# A nanobody interface on Desulfuromonadales acylphosphatase

The starting nanobody meets three parts of its target, an acylphosphatase from Desulfuromonadales. CDR1 lies against the N-terminal loop, CDR2 grips a helix with an acidic patch, and CDR3 touches a strand near the C-terminus. All structures here are predicted, and every binding outcome is inferred from them rather than measured.

Target sequence: MSCFAHQYADEDYLRVLLTIRGQVQGVSFRKQALKRALELNVSGWIKNLDDGSVQGCLEGAAPDVEELLQWCSLGPEPARVQSIESEFHDYAGEFDGFYIIYPD

Starting nanobody: QVQLVESGGGSVQAGGSLRLSCAASGNISNILILGWFRQGPGKEREGVASIITRRGRPYYTDSVKGRFTISQDNAKNTIYLQMNSLKPEDTAMYFCAGPGQTSSSSRRAVYNLYWGRGTQVTVSS

A model of the two together, with the target as the first chain:
Amino acid sequence: MSCFAHQYADEDYLRVLLTIRGQVQGVSFRKQALKRALELNVSGWIKNLDDGSVQGCLEGAAPDVEELLQWCSLGPEPARVQSIESEFHDYAGEFDGFYIIYPD
Amino acid sequence: QVQLVESGGGSVQAGGSLRLSCAASGNISNILILGWFRQGPGKEREGVASIITRRGRPYYTDSVKGRFTISQDNAKNTIYLQMNSLKPEDTAMYFCAGPGQTSSSSRRAVYNLYWGRGTQVTVSS
């Protein structure tokens, strides 16, 4: 009866490409996301983009990816998240850990 | 589109309690996360609490843990923020936020912070 979406099951593995906009760089967002991802067994990567946003790719079990997304919606205390855009993709098992990607 | 309407604010003495409501309407089928944000005098907006709507999982910032409780009533498409042991530093305009619009893909969601008028909470010492 919930009106909220049920687009996957807890048993599913997810791959999510996300873009986080707001006051999200220079606030330890990537370091805290890395710590949280390792605690949740979420793999993938996170990086700063030149336009001031943060981009990431999250792979893992559905409940674990959901918890990381929930954290990302608030961010660390200094952050001011204005929007988070996510795209769901088929799980690929592409990553063996979670990494910060630095600009060239 | 999604509409979020906040209510339940007011003035209370320190140590008091208030319960805020956020009623959601419109195309809410793609909402994964709903949350509460607040803006105190002369401060930038900050997150307070959120809930994963599919599983009812709450998350709280450290400043409100143990004092505030977020919950949902799926039959009413409403989330609540029960605020106990209120302190003057909790004085703020409180906003409910959720996704603004889905993309052309049924799996894509955007968590835009729609800011309704908010509901004022004032805690006097």

Numbering runs sequentially along each chain, without an antibody scheme. Each trial modifies the parent, meaning the best design so far.

## CDR2 and the helix

Trial 1 combines S50E in CDR2 with V110L in CDR3, and predicted binding is greatly reduced. In the parent, S50 hydrogen-bonds to target Q70 through both backbone and side chain, while V110 rests on target E85. The variant cannot be placed reliably, so its contacts are unknown. A longer, charged side chain may not fit where serine does.

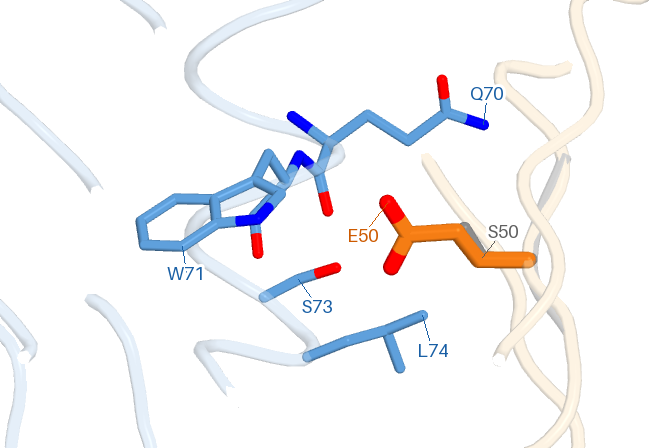
S50E overlaid on the parent's pose near target Q70, W71, S73 and L74, with the old side chain gray, the new one orange and target residues blue. Here and below, any dashes link polar atoms that lie close in one sampled model; a bond that most other predictions lack is treated as absent in the text.

Trial 2, S50Y with R108P in CDR3, is predicted to weaken binding severely. Again no dependable pose emerges. Tyrosine may crowd target Q70, while proline could constrain the loop where R108 only grazes target E87. Both larger replacements for S50 suggest limited room, although neither is tested alone.

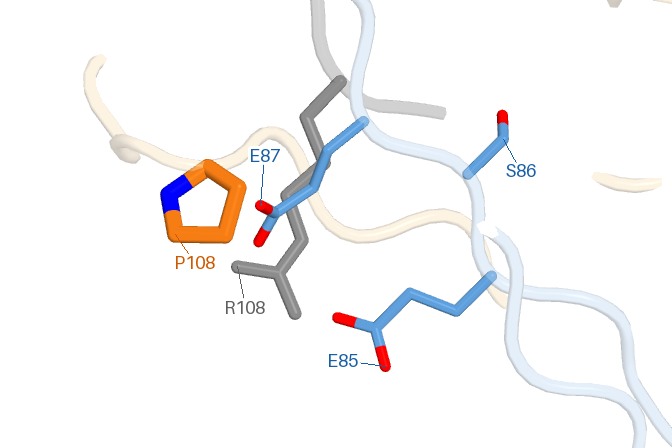
R108P overlaid on the parent's pose near target E85, S86 and E87.

Trial 3 makes I52L and P58T in CDR2, reducing predicted binding. I52 lies against target E66, E67 and Q70, whereas leucine misses E67. Position 58 only brushes Q70 either way. Binder R57 loses a hydrogen bond to Q70 and Y59 no longer rests on it, suggesting a looser fit along the helix.

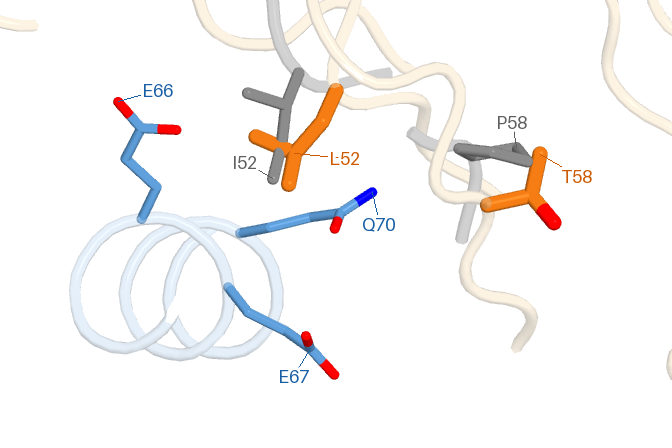
I52L and P58T beside target E66, E67 and Q70.

## CDR1 and the N-terminal loop

Trial 4 introduces I28T and L34I in CDR1, and predicted binding is improved. Where I28 leans on target C3, threonine hydrogen-bonds to the C3 backbone and touches F4. Its hydroxyl plausibly suits the exposed backbone of this loop. Position 34 stays against F4, binder A24 joins it, and binder T53 gains a hydrogen bond to target H6. Both substitutions are carried into the new parent.

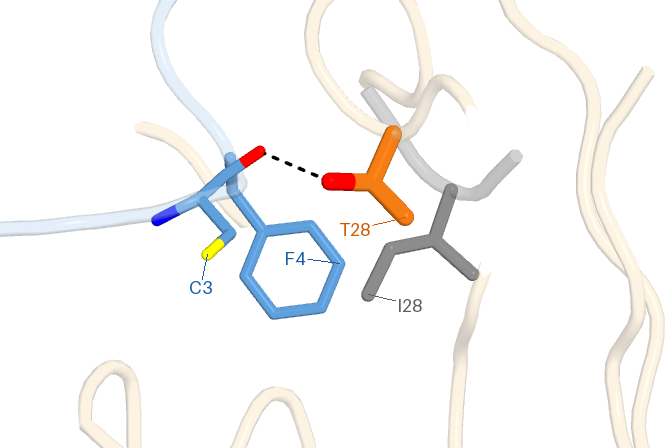
I28T beside target C3 and F4.

Trial 5 pairs the reversion I34L with V110I and is predicted to weaken binding. Position 34 still touches target F4, but position 110 moves from target E85 to E87. CDR3 slides along the strand, with binder Y111 trading its backbone pairing with I84 for one with S86. These exchanges do not clearly explain the decline.

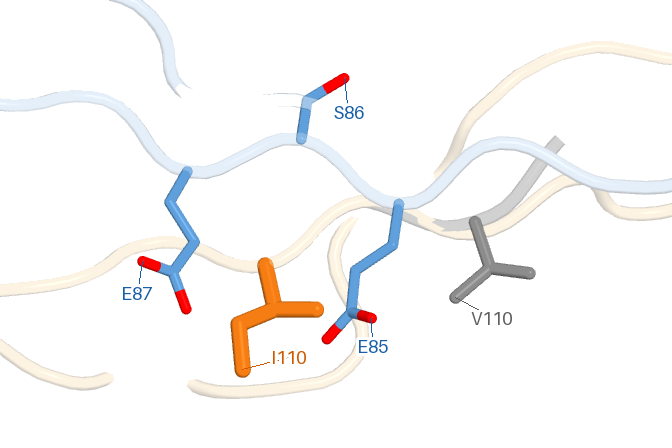
V110I near target E85, S86 and E87, with the parent overlaid on the new pose.

With T28I and L32F in trial 6, predicted binding falls sharply. Restoring I28 removes the hydrogen bond to target C3 and leaves no stable contact there. Position 32 leaves target H6 for E66 and L69. The nanobody shifts, and its A24 and I34 both release F4, so the larger ring may be displacing CDR1.

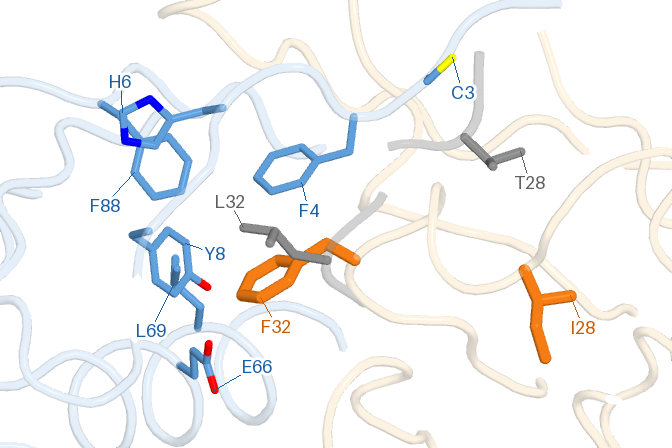
L32F and T28I with target C3, F4, H6, Y8, E66, L69 and F88.

## The acidic patch and the interface margins

Trial 7, R55Y in CDR2 with S106G in CDR3, greatly reduces predicted binding. R55 forms salt bridges with target E66 and E67. Tyrosine keeps the contact with P63 and hydrogen-bonds to D10, but cannot neutralize the glutamates. Lost charge pairing is the likelier cause, since S106 only skims target F88, a contact glycine gives up.

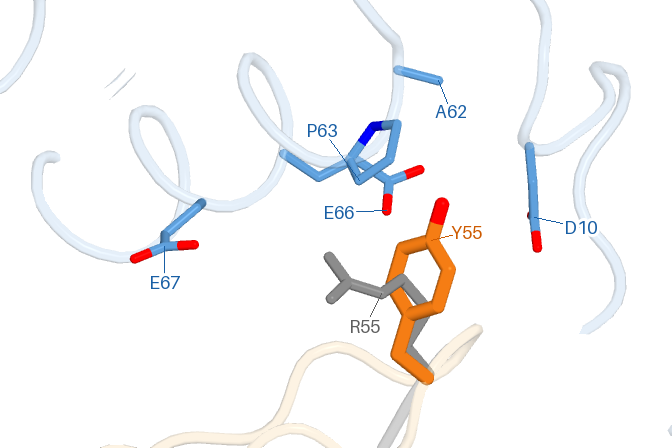
R55Y among target D10, A62, P63, E66 and E67.

Trial 8 combines N30S in CDR1 with V110I, leaving predicted binding essentially unchanged. Serine drops the faint contact of N30 with target A5, and I110 sits on E85 as valine does. The parent stays. Tolerance of I110 here hints that the reversion at position 34 matters in trial 5, though the evidence is indirect.

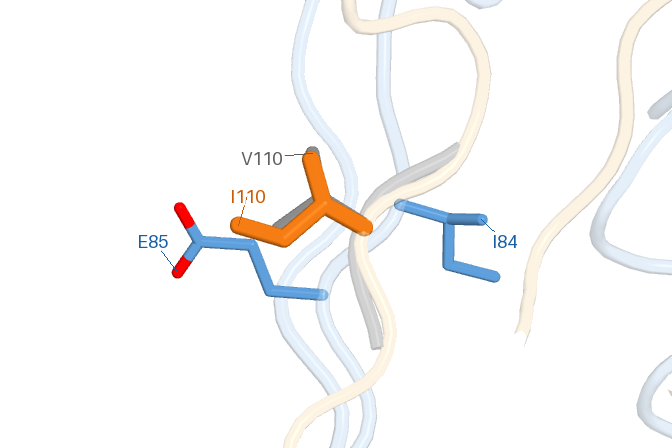
V110I beside target I84 and E85.

## Packing between the helix and the N-terminal loop

Trial 9 makes I33L in CDR1 and I51T in CDR2, and is predicted to weaken binding substantially. I33 covers target L69 and Q70, while leucine reaches Q70 and L74 instead. Position 51 remains marginal at Q70. Binder A24 and T53 also lose their links to target F4 and H6, suggesting that packing changes near the helix spread to the loop.

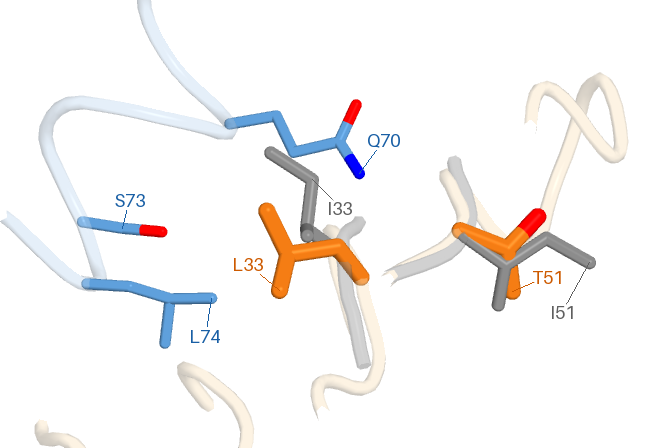
I33L and I51T near target Q70, S73 and L74, with the parent overlaid on the new pose.

For I51H and S106H in trial 10, predicted binding is reduced. H51 touches target Q70 as lightly as isoleucine does, and H106 loses serine's glancing contact with F88. The effect may be indirect: binder R57 loses packing on E67 and a hydrogen bond to Q70, and binder R108 loses its salt bridge with E85.

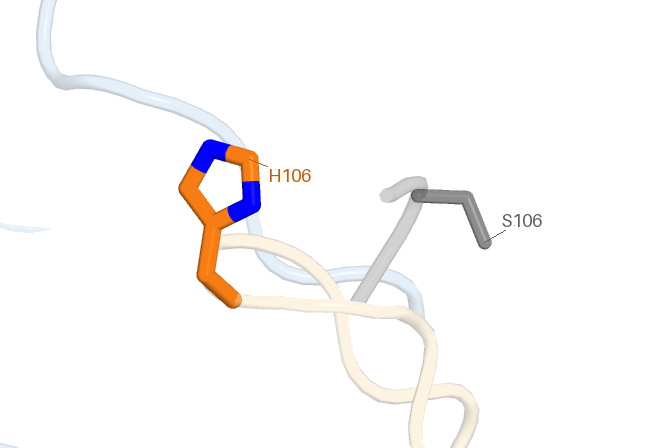
S106H with the parent overlaid on the new pose and no target residue close enough to draw.

Trial 11 puts I31S and L32K into CDR1, and predicted binding drops steeply. I31 rests on target F4 and hydrogen-bonds to H6 through its backbone, but serine holds neither. Lysine leaves H6 for E66 and Q70. The pose moves, breaking the bond from binder T28 to C3 and the contact of I33 with L69. CDR1 appears to need hydrophobic bulk here.

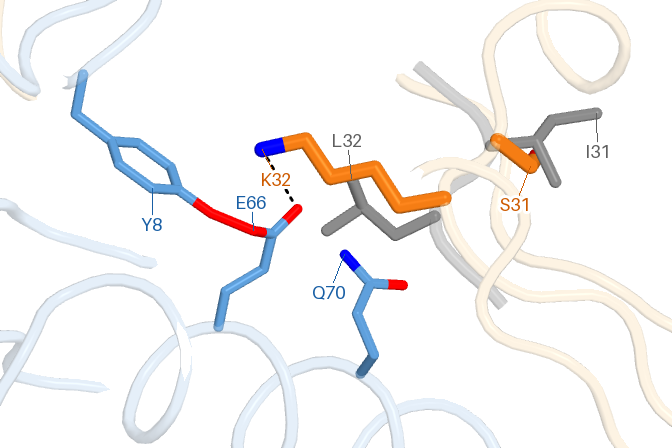
L32K and I31S near target Y8, E66 and Q70, with the parent overlaid on the new pose.

Trial 12, L32F with R57S, is predicted to weaken binding. F32 again swaps target H6 for E66 and L69, and the shifted nanobody loses contacts with C3 and F4. Serine keeps the backbone hydrogen bond to Q70 but gives up arginine's side-chain bond to it and the E67 salt bridge. It also removes a positive charge near target R36, which may partly offset those losses.

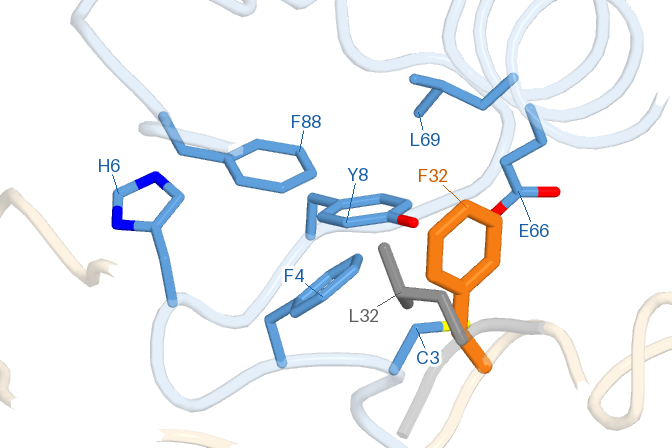
L32F with target C3, F4, H6, Y8, E66, L69 and F88.

Trial 13 pairs N30H with L32F, giving a large reduction in predicted binding. H30 reaches target Q7, where N30 only brushes A5. F32 turns from H6 toward L69 and F88, while binder I34 releases F4 and T53 loses its hydrogen bond to H6. The new contacts apparently cannot compensate.

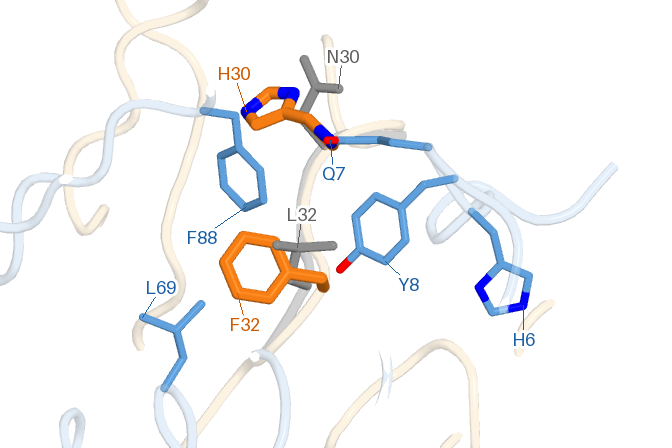
L32F and N30H with target H6, Q7, Y8, L69 and F88.

## CDR3 and the strand

In trial 14, I33Q and Y111I are predicted to weaken binding drastically. Glutamine puts a polar group where I33 meets target L69 and Q70. Isoleucine removes the ring of Y111, which lies on target S73, S83 and I84 while its backbone pairs with I84. Either change could undermine the packing, but the pose is too uncertain to tell.

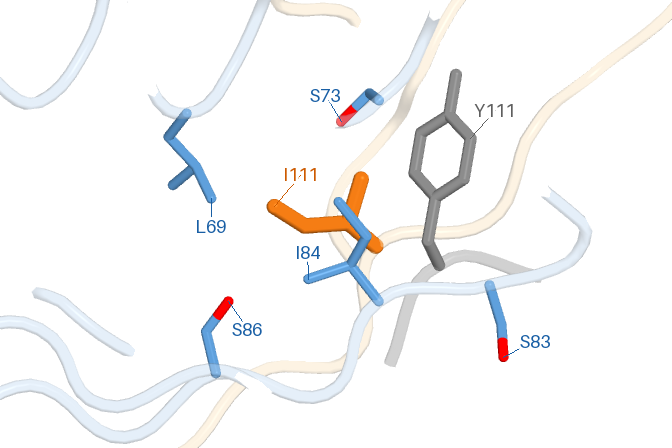
Y111I with target L69, S73, S83, I84 and S86.

Trial 15 combines L32F with R107S in CDR3, and predicted binding is strongly reduced. R107 skims target S86, E87 and F88, while serine grazes only F88. F32 now keeps H6 and adds L69 and F88, yet binder I34 again leaves F4. Every variant carrying F32 fares worse, suggesting that the ring is too bulky, though it always has a companion substitution.

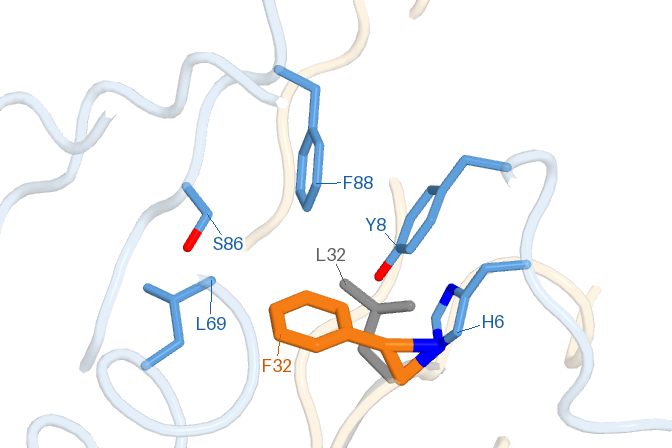
L32F with target H6, Y8, L69, S86 and F88.

Trial 16 makes P99L and L113I in CDR3 and is predicted to strengthen binding greatly. P99 touches target I84, whereas leucine spans I84 and L69, linking strand and helix. L113 has no lasting contact, but isoleucine rests on S83 and pairs its backbone with I84. Added hydrophobic packing and isoleucine's preference for strands plausibly both help. CDR1 also resettles: T28 loses its bond to C3 and I34 leaves F4, while I31 pairs with the C3 backbone. Both substitutions are kept.

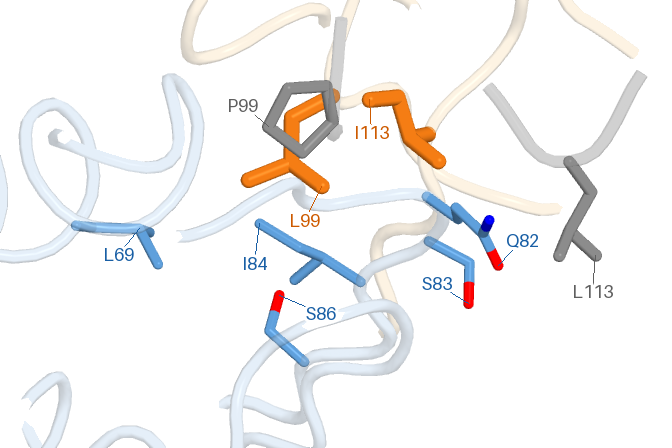
L113I and P99L near target L69, Q82, S83, I84 and S86, with the parent overlaid on the new pose.

## What the target favors

The best design comes from trial 16 and carries I28T, L34I, P99L and L113I. Its modelled interface is confident, and its predicted binding is far stronger than that of the starting nanobody.

Final nanobody: QVQLVESGGGSVQAGGSLRLSCAASGNTSNILIIGWFRQGPGKEREGVASIITRRGRPYYTDSVKGRFTISQDNAKNTIYLQMNSLKPEDTAMYFCAGLGQTSSSSRRAVYNIYWGRGTQVTVSS

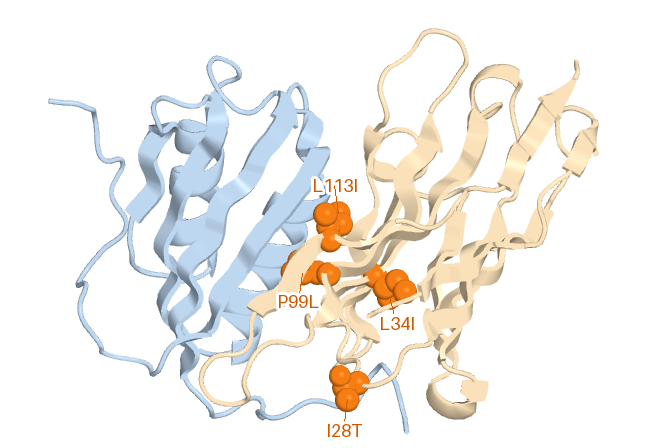
The final complex, with the target pale blue, the nanobody pale orange and side chains that differ from the start as orange spheres.

On the helix, the predictions favor a small polar S50 at target Q70, with I33 and I52 packed alongside. Binder R54, R55 and R57 supply positive charge to target D10, E66 and E67. At the N-terminal loop, they favor aliphatic I31 and L32 in the binder, with hydrogen bonds to target C3 and H6.

Along the strand, binder I113, Y111 and A109 pair their backbones with target I84, S86 and F88, while L99 covers target L69 and I84. Binder positions 30 and 110 appear to tolerate modest changes.

Because substitutions come in pairs, individual assignments remain inferences. The predictions argue against enlarging position 50, placing an aromatic or charged residue at 32, disturbing the isoleucines at 31, 33 and 52, or removing the arginines that face the acidic patch.